# Substitutions in an antibody Fv against an archaeal FeoA-like protein

The target is an archaeal ferrous iron transporter FeoA-like domain-containing protein.

Target sequence: MTPLAFTREGRLVRVVEVRGGRGLTRRLAEVGFTPGSTLRVVSSSRGPVVVELCYSSASRCSSCGSCWRLALSFGLAMKVMVEEVESVERT

Starting Fv, with heavy (HC) and light (LC) chains each numbered sequentially: VH: QVQLVQSGSEVKKPGASVTVSCKASGYTFEIYAMHWVRQAPGQGLEWIGWIIPVNGMTNYGQKFEDRVSMTRETSISTAYMELRSLRSDDTAVYYCLTKLYPRGKLLEYWGQGTLVTVSS VL: DIQMTQSPSTLSASVGDRVTITCRASQTVNKFLAWYQQKPGKAPNILIYKASNLENGVPARFSGGGSGTEFTLTISGLQPDDFATYYCQQDLKDPWTFGQGTKVEIK

All structures are predictions, and the binding outcomes are computed from their interfaces rather than measured.

## HC G104Y, LC K31R and LC L92W

HC G104 grazes target M1, V16 and E17, LC K31 grazes target E86, and LC L92 lies near target R14 and V85. Benchmarked against the starting design, this candidate ranks lower for predicted binding and is dropped. It has no reliable pose. All three side chains grow, so crowding is a possible cause.

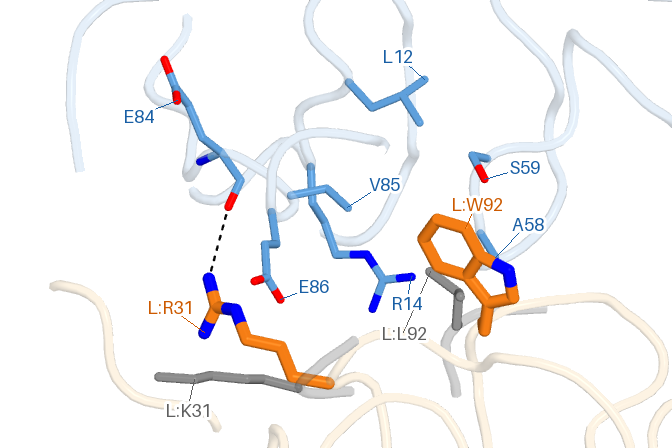
LC L92W and K31R near target R14, V85 and E86, with old side chains gray, new ones orange and target residues blue. Only one of the repeated predictions is pictured each time, with dashes for its possible hydrogen bonds; a bond that most other predictions lack is treated as absent in the text.

## HC G104A and LC F32H

HC G104 makes only glancing contact, whereas LC F32 rests against target R14 and V85. Predicted binding with these substitutions worsens, and the starting design remains the running best. No dependable pose emerges. Histidine may cover valine less well, or the CDR-H3 loop may need glycine's flexibility.

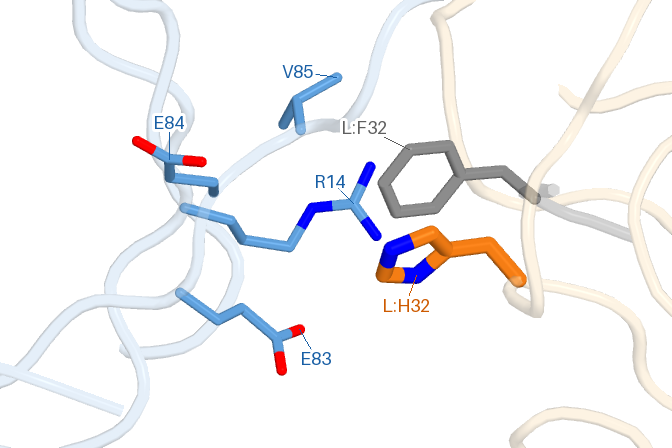
LC F32H beside target R14, E83 and V85.

## HC I31F and LC K93M

HC I31 contacts target A29, and LC K93 brushes target S57. It seems from the prediction that this candidate binds more strongly, and it becomes the running best. HC F31 lies against target R22, T25 and R26, while LC M93 only skims target S56. The ring plausibly drives the gain by covering a helix face where arginines offer flat packing surfaces, although it is not tested alone.

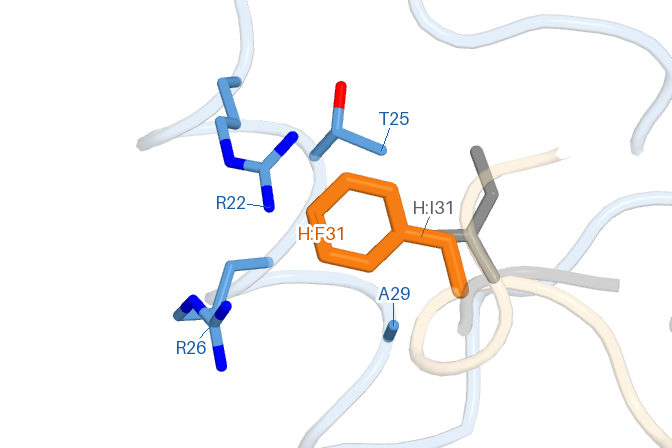
HC I31F beside target R22, T25, R26 and A29.

## HC F31Y and HC N59T

HC F31 covers target R22, T25 and R26, and HC N59 has no consistent partner. With both substitutions in place, the binder is predicted to underperform the running best by a wide margin, so neither is kept. The pose is unresolved, leaving it unclear whether the added hydroxyl or the branched threonine is responsible.

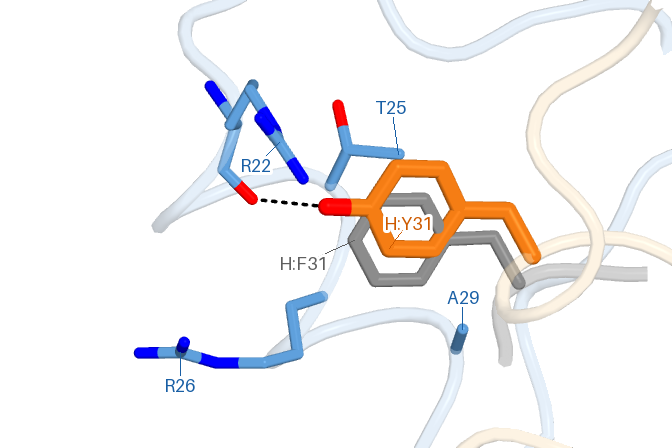
HC F31Y near target R22, T25 and R26.

## HC F31L, HC Y101F, LC N30G and LC F32R

HC F31 sits on the target helix, and HC Y101 on target V16, P35 and G36. LC N30 and F32 share target V85, with LC F32 also meeting target R14. Relative to the running best, these substitutions make the modelled interaction much weaker and are discarded. No reliable pose forms. Losing two rings probably costs packing, and LC R32 may repel target R14.

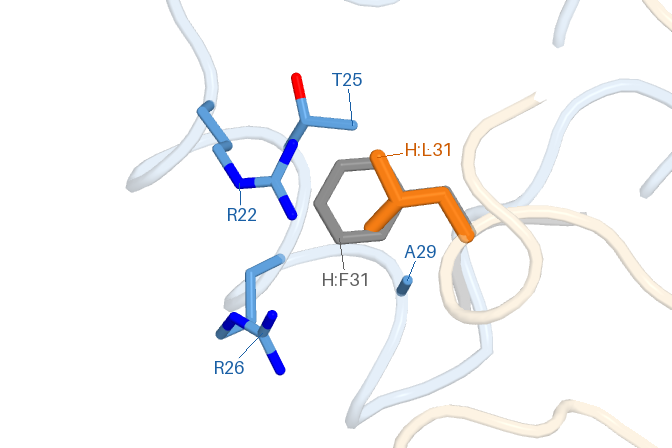
HC F31L, overlaid on the earlier pose, near target R22, T25 and R26.

## LC L92Y and LC M93K

The backbone of LC L92 hydrogen-bonds to target R14, and LC M93 skims target S56. With the pair applied, predicted binding is sharply reduced, and the running best stands. The pose is uncertain. Because the starting design accommodates LC K93, the bulky tyrosine is the likelier cause.

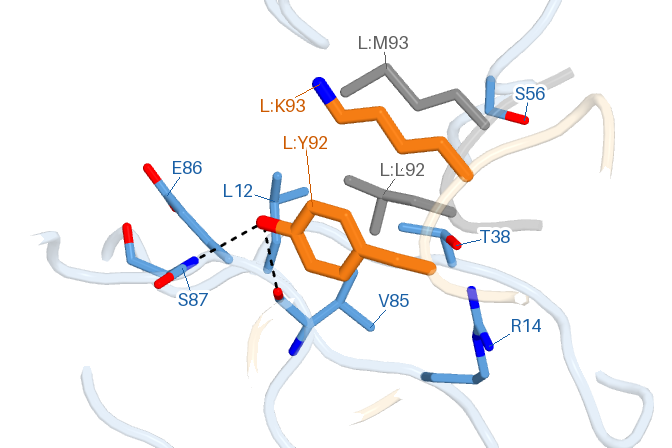
LC L92Y and M93K near target R14, S56 and V85.

## HC E30D and HC N59D

HC E30 forms a salt bridge with target R26, while HC N59 lacks a stable contact. Benchmarked against the running best, the candidate ranks lower for computed binding and is set aside. It gives no trustworthy pose. Aspartate may be too short for the bridge, or the new charge at HC 59 may be unfavorable.

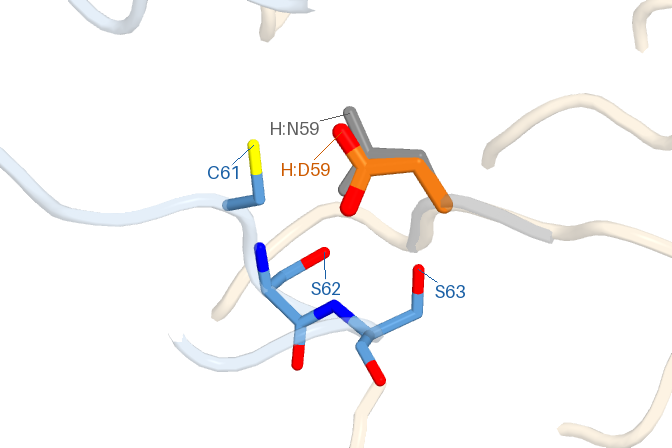
HC N59D, overlaid on the earlier pose, near target C61, S62 and S63.

## HC I52M and HC G104Y

HC I52 rests on target T34, and HC G104 grazes target M1, V16 and E17. Predicted binding with these substitutions worsens greatly, and both are dropped. The model finds no convincing pose. A third setback involving HC G104 suggests a need for glycine, although methionine could also disturb the fit against target T34.

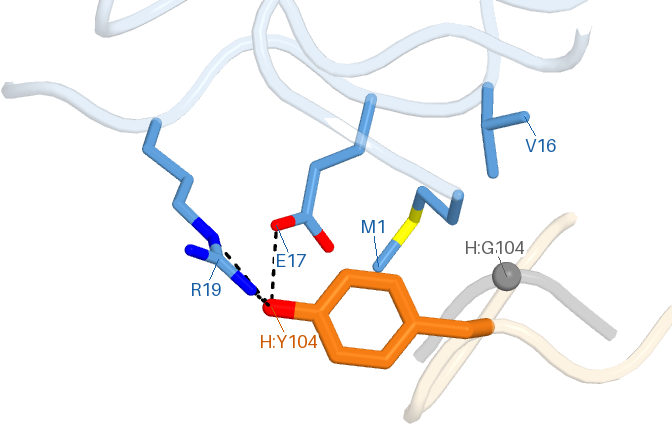
HC G104Y near target M1, V16, E17 and R19.

## LC N30Y and LC F32Y

Both original residues contact target V85, and LC F32 also meets target R14. In the model, this candidate seems to bind more strongly than the running best, which it replaces. LC Y30 spans target V85 and E86. LC Y32 keeps the earlier contacts and adds packing and a hydrogen bond with target E83, while LC K50 loses its packing there. Tyrosine probably suits this patch by offering a ring to valine and a hydroxyl to glutamate.

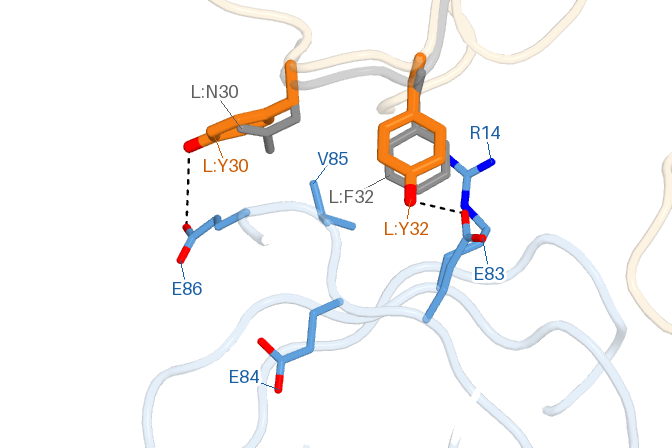
LC N30Y and F32Y beside target R14, E83, V85 and E86.

## HC F31M, HC V54L and HC M57L

HC F31 covers target R22, T25 and R26, HC V54 meets target R26, A29 and E30, and HC M57 brushes target E30 to G32. With these substitutions in place, the binder appears in the prediction to fall far short of the running best, which stays. No reliable pose results. All three remain hydrophobic, so shape probably matters along this helix.

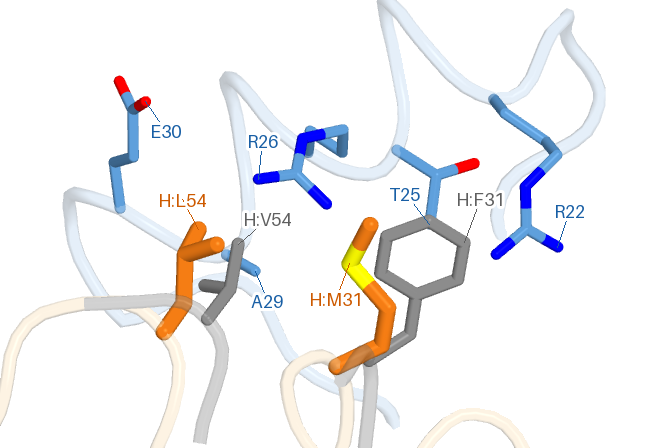
HC F31M and V54L near target R22, T25, R26, A29 and E30.

## HC F31E, LC L92I and LC D94R

HC F31 lies on the helix, LC L92 bonds to target R14 and touches target V85, and LC D94 grazes target Y55, S56 and S59. Relative to the running best, the substitutions make the predicted interaction far weaker and are rejected. The pose is undetermined. Glutamate could pair with the helix arginines, but any such benefit apparently fails to offset the lost ring or the LC changes.

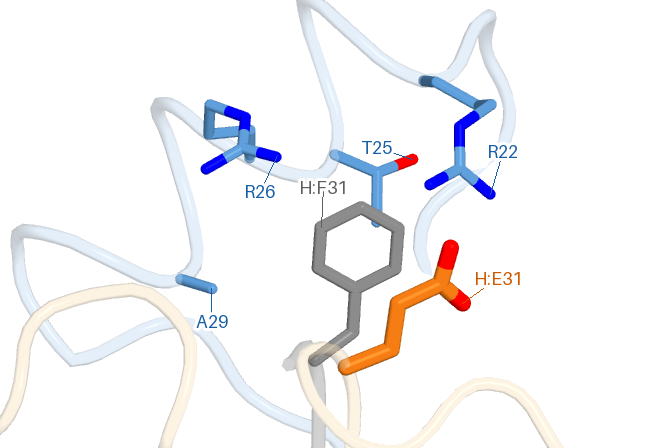
HC F31E, overlaid on the earlier pose, near target R22, T25 and R26.

## HC V54L, LC L92F and LC D94P

HC V54 contacts target R26, A29 and E30, LC L92 engages target R14 and V85, and LC D94 skims the loop around target S56. With all three applied, modelled binding is greatly reduced, and none is retained. HC L54 keeps the same partners. LC F92 adds packing with target L12 and a backbone hydrogen bond to target T38, while LC P94 just reaches target C54. LC Y32 loses its packing on target E83, which may contribute, but the contacts hardly explain so large a drop.

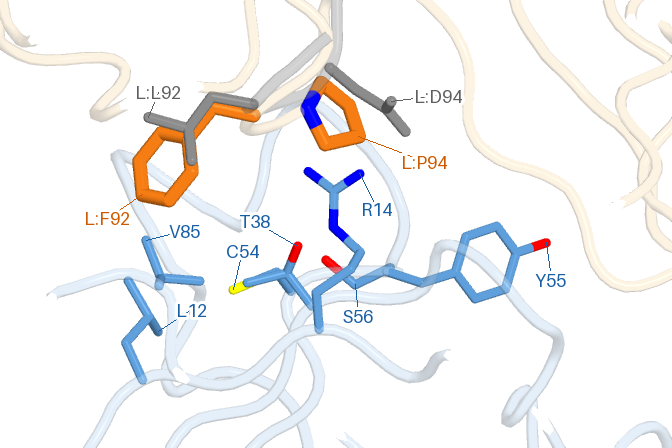
LC L92F and D94P near target L12, R14, T38, C54 and V85.

## HC N55K, HC L107F and LC K31Y

HC N55 rests on target E30 and hydrogen-bonds to its backbone. HC L107 has no lasting contact, and LC K31 grazes target E84 and S87. Benchmarked against the running best, this candidate ranks higher for predicted binding and takes its place. HC K55 keeps the packing without the bond, and neither new ring has a steady partner. HC I52 gains target A29 and G32, and HC M57 settles on target G32. Closer seating of CDR-H2, perhaps aided by lysine's attraction to glutamate, may explain the gain.

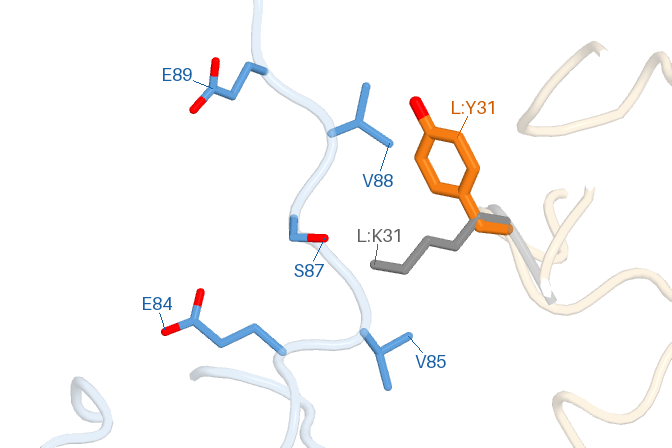
LC K31Y near target E84, S87 and E89.

## HC Y101Q and LC Y32D

HC Y101 covers target V16, P35 and G36. LC Y32 contacts target R14, E83 and V85 and hydrogen-bonds to target E83. Computed binding with these substitutions worsens sharply, so both tyrosines stay. The binder adopts a different pose, with HC Q101 brushing target E30 and V31 and LC D32 forming a salt bridge with target R27. The rings likely help anchor the original orientation.

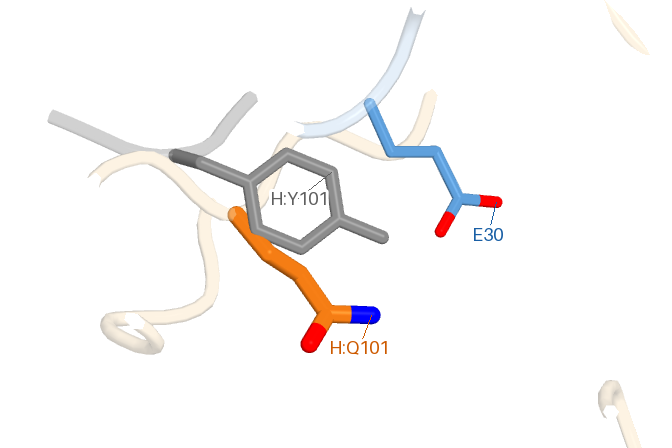
HC Y101Q near target E30, with the earlier binder overlaid on the new pose.

## HC N59S, HC K99R, HC L100V and LC M93K

HC N59 grazes target A58, S59 and R60, and LC M93 skims target S56. HC K99 and L100 have no consistent partners. It seems that this candidate binds more strongly in the prediction, making it the running best. HC S59 hydrogen-bonds to both the backbone and side chain of target S57, which also gains a bond from the HC Y60 backbone. LC K93 lies against target Y55, while HC R99 and V100 still lack steady contacts. The small serine may let this polar loop approach, though its contribution is not isolated.

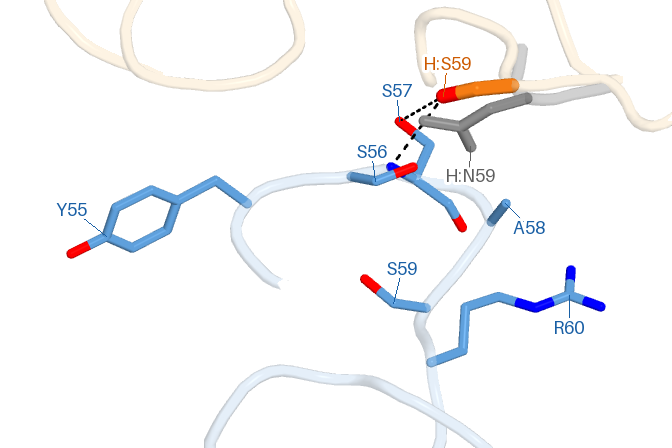
HC N59S beside the target loop from Y55 to R60.

## HC K55N, LC Y30I and LC L92F

HC K55 rests on target E30, and LC Y30 on target V85 and E86. LC L92 bonds to target R14 and touches target Y55. With these substitutions in place, the binder is expected to underperform the running best badly, and they are dropped. HC N55 regains its hydrogen bond, and LC F92 keeps leucine's contacts. However, LC I30 loses target V85, and LC Y32 loses its packing on target E83. Poorer coverage of this patch is a plausible cause.

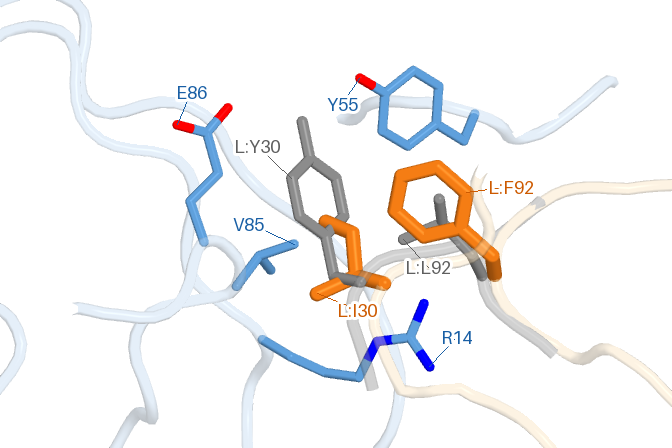
LC L92F and Y30I near target R14, Y55, V85 and E86.

## LC Y30N and LC L92Y

LC Y30 spans target V85 and E86, while LC L92 engages target R14 and Y55. Relative to the running best, the pair makes the predicted interaction much weaker and is not kept. LC N30 touches target E86 and bonds to its backbone. LC Y92 retains its bond but moves from target Y55 to V85. HC W50 gains target Y55, yet HC I52 loses target A29, and HC S59 and Y60 lose hydrogen bonds to target S57. These distant losses suggest that the whole binder shifts slightly.

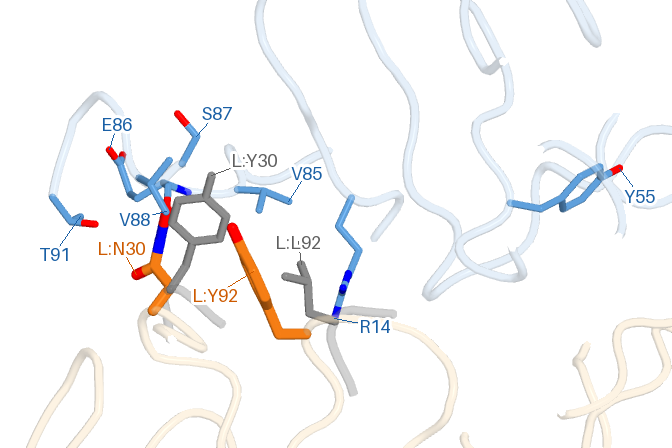
LC L92Y and Y30N near target R14, Y55, V85 and E86.

## The overall best design

The best design carries HC I31F, N55K, N59S, K99R, L100V and L107F, and LC N30Y, K31Y and F32Y. Its predicted binding far exceeds that of the starting design, and its interface is modelled with confidence.

Final sequence: VH: QVQLVQSGSEVKKPGASVTVSCKASGYTFEFYAMHWVRQAPGQGLEWIGWIIPVKGMTSYGQKFEDRVSMTRETSISTAYMELRSLRSDDTAVYYCLTRVYPRGKLFEYWGQGTLVTVSS VL: DIQMTQSPSTLSASVGDRVTITCRASQTVYYYLAWYQQKPGKAPNILIYKASNLENGVPARFSGGGSGTEFTLTISGLQPDDFATYYCQQDLKDPWTFGQGTKVEIK

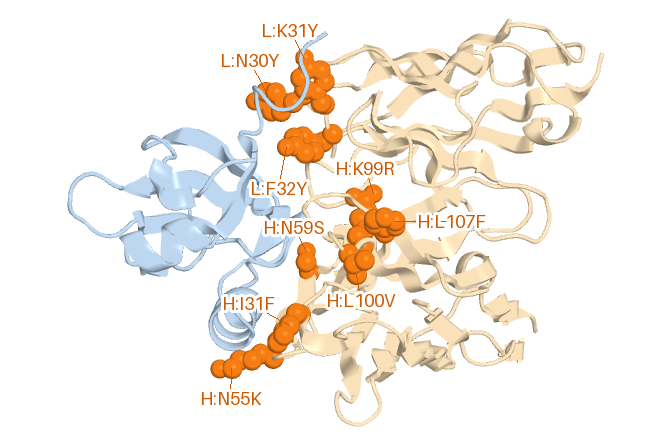
The final complex, with the target pale blue, the binder pale orange and side chains that differ from the start as orange spheres.

## What the predictions favor

Along the target helix from R22 to E30, the predictions favor phenylalanine at HC 31, compact hydrophobic residues at HC I52 and V54, and lysine at HC 55. HC Y32 and Y101 supply rings for target P35. At target E83, V85 and E86, tyrosines are favored at LC 30 and 32, with LC K50 forming a salt bridge to target E83. Target R14 pairs with the acidic LC D91 and the LC L92 backbone. The target loop from Y55 to S57 suits a small hydroxyl at HC 59, supported by LC K93 and D94.

The predictions argue against replacing HC F31 or G104, putting larger rings or isoleucine at LC 92, or placing a charge at LC 32. Every candidate combines substitutions, so these individual preferences remain inferences.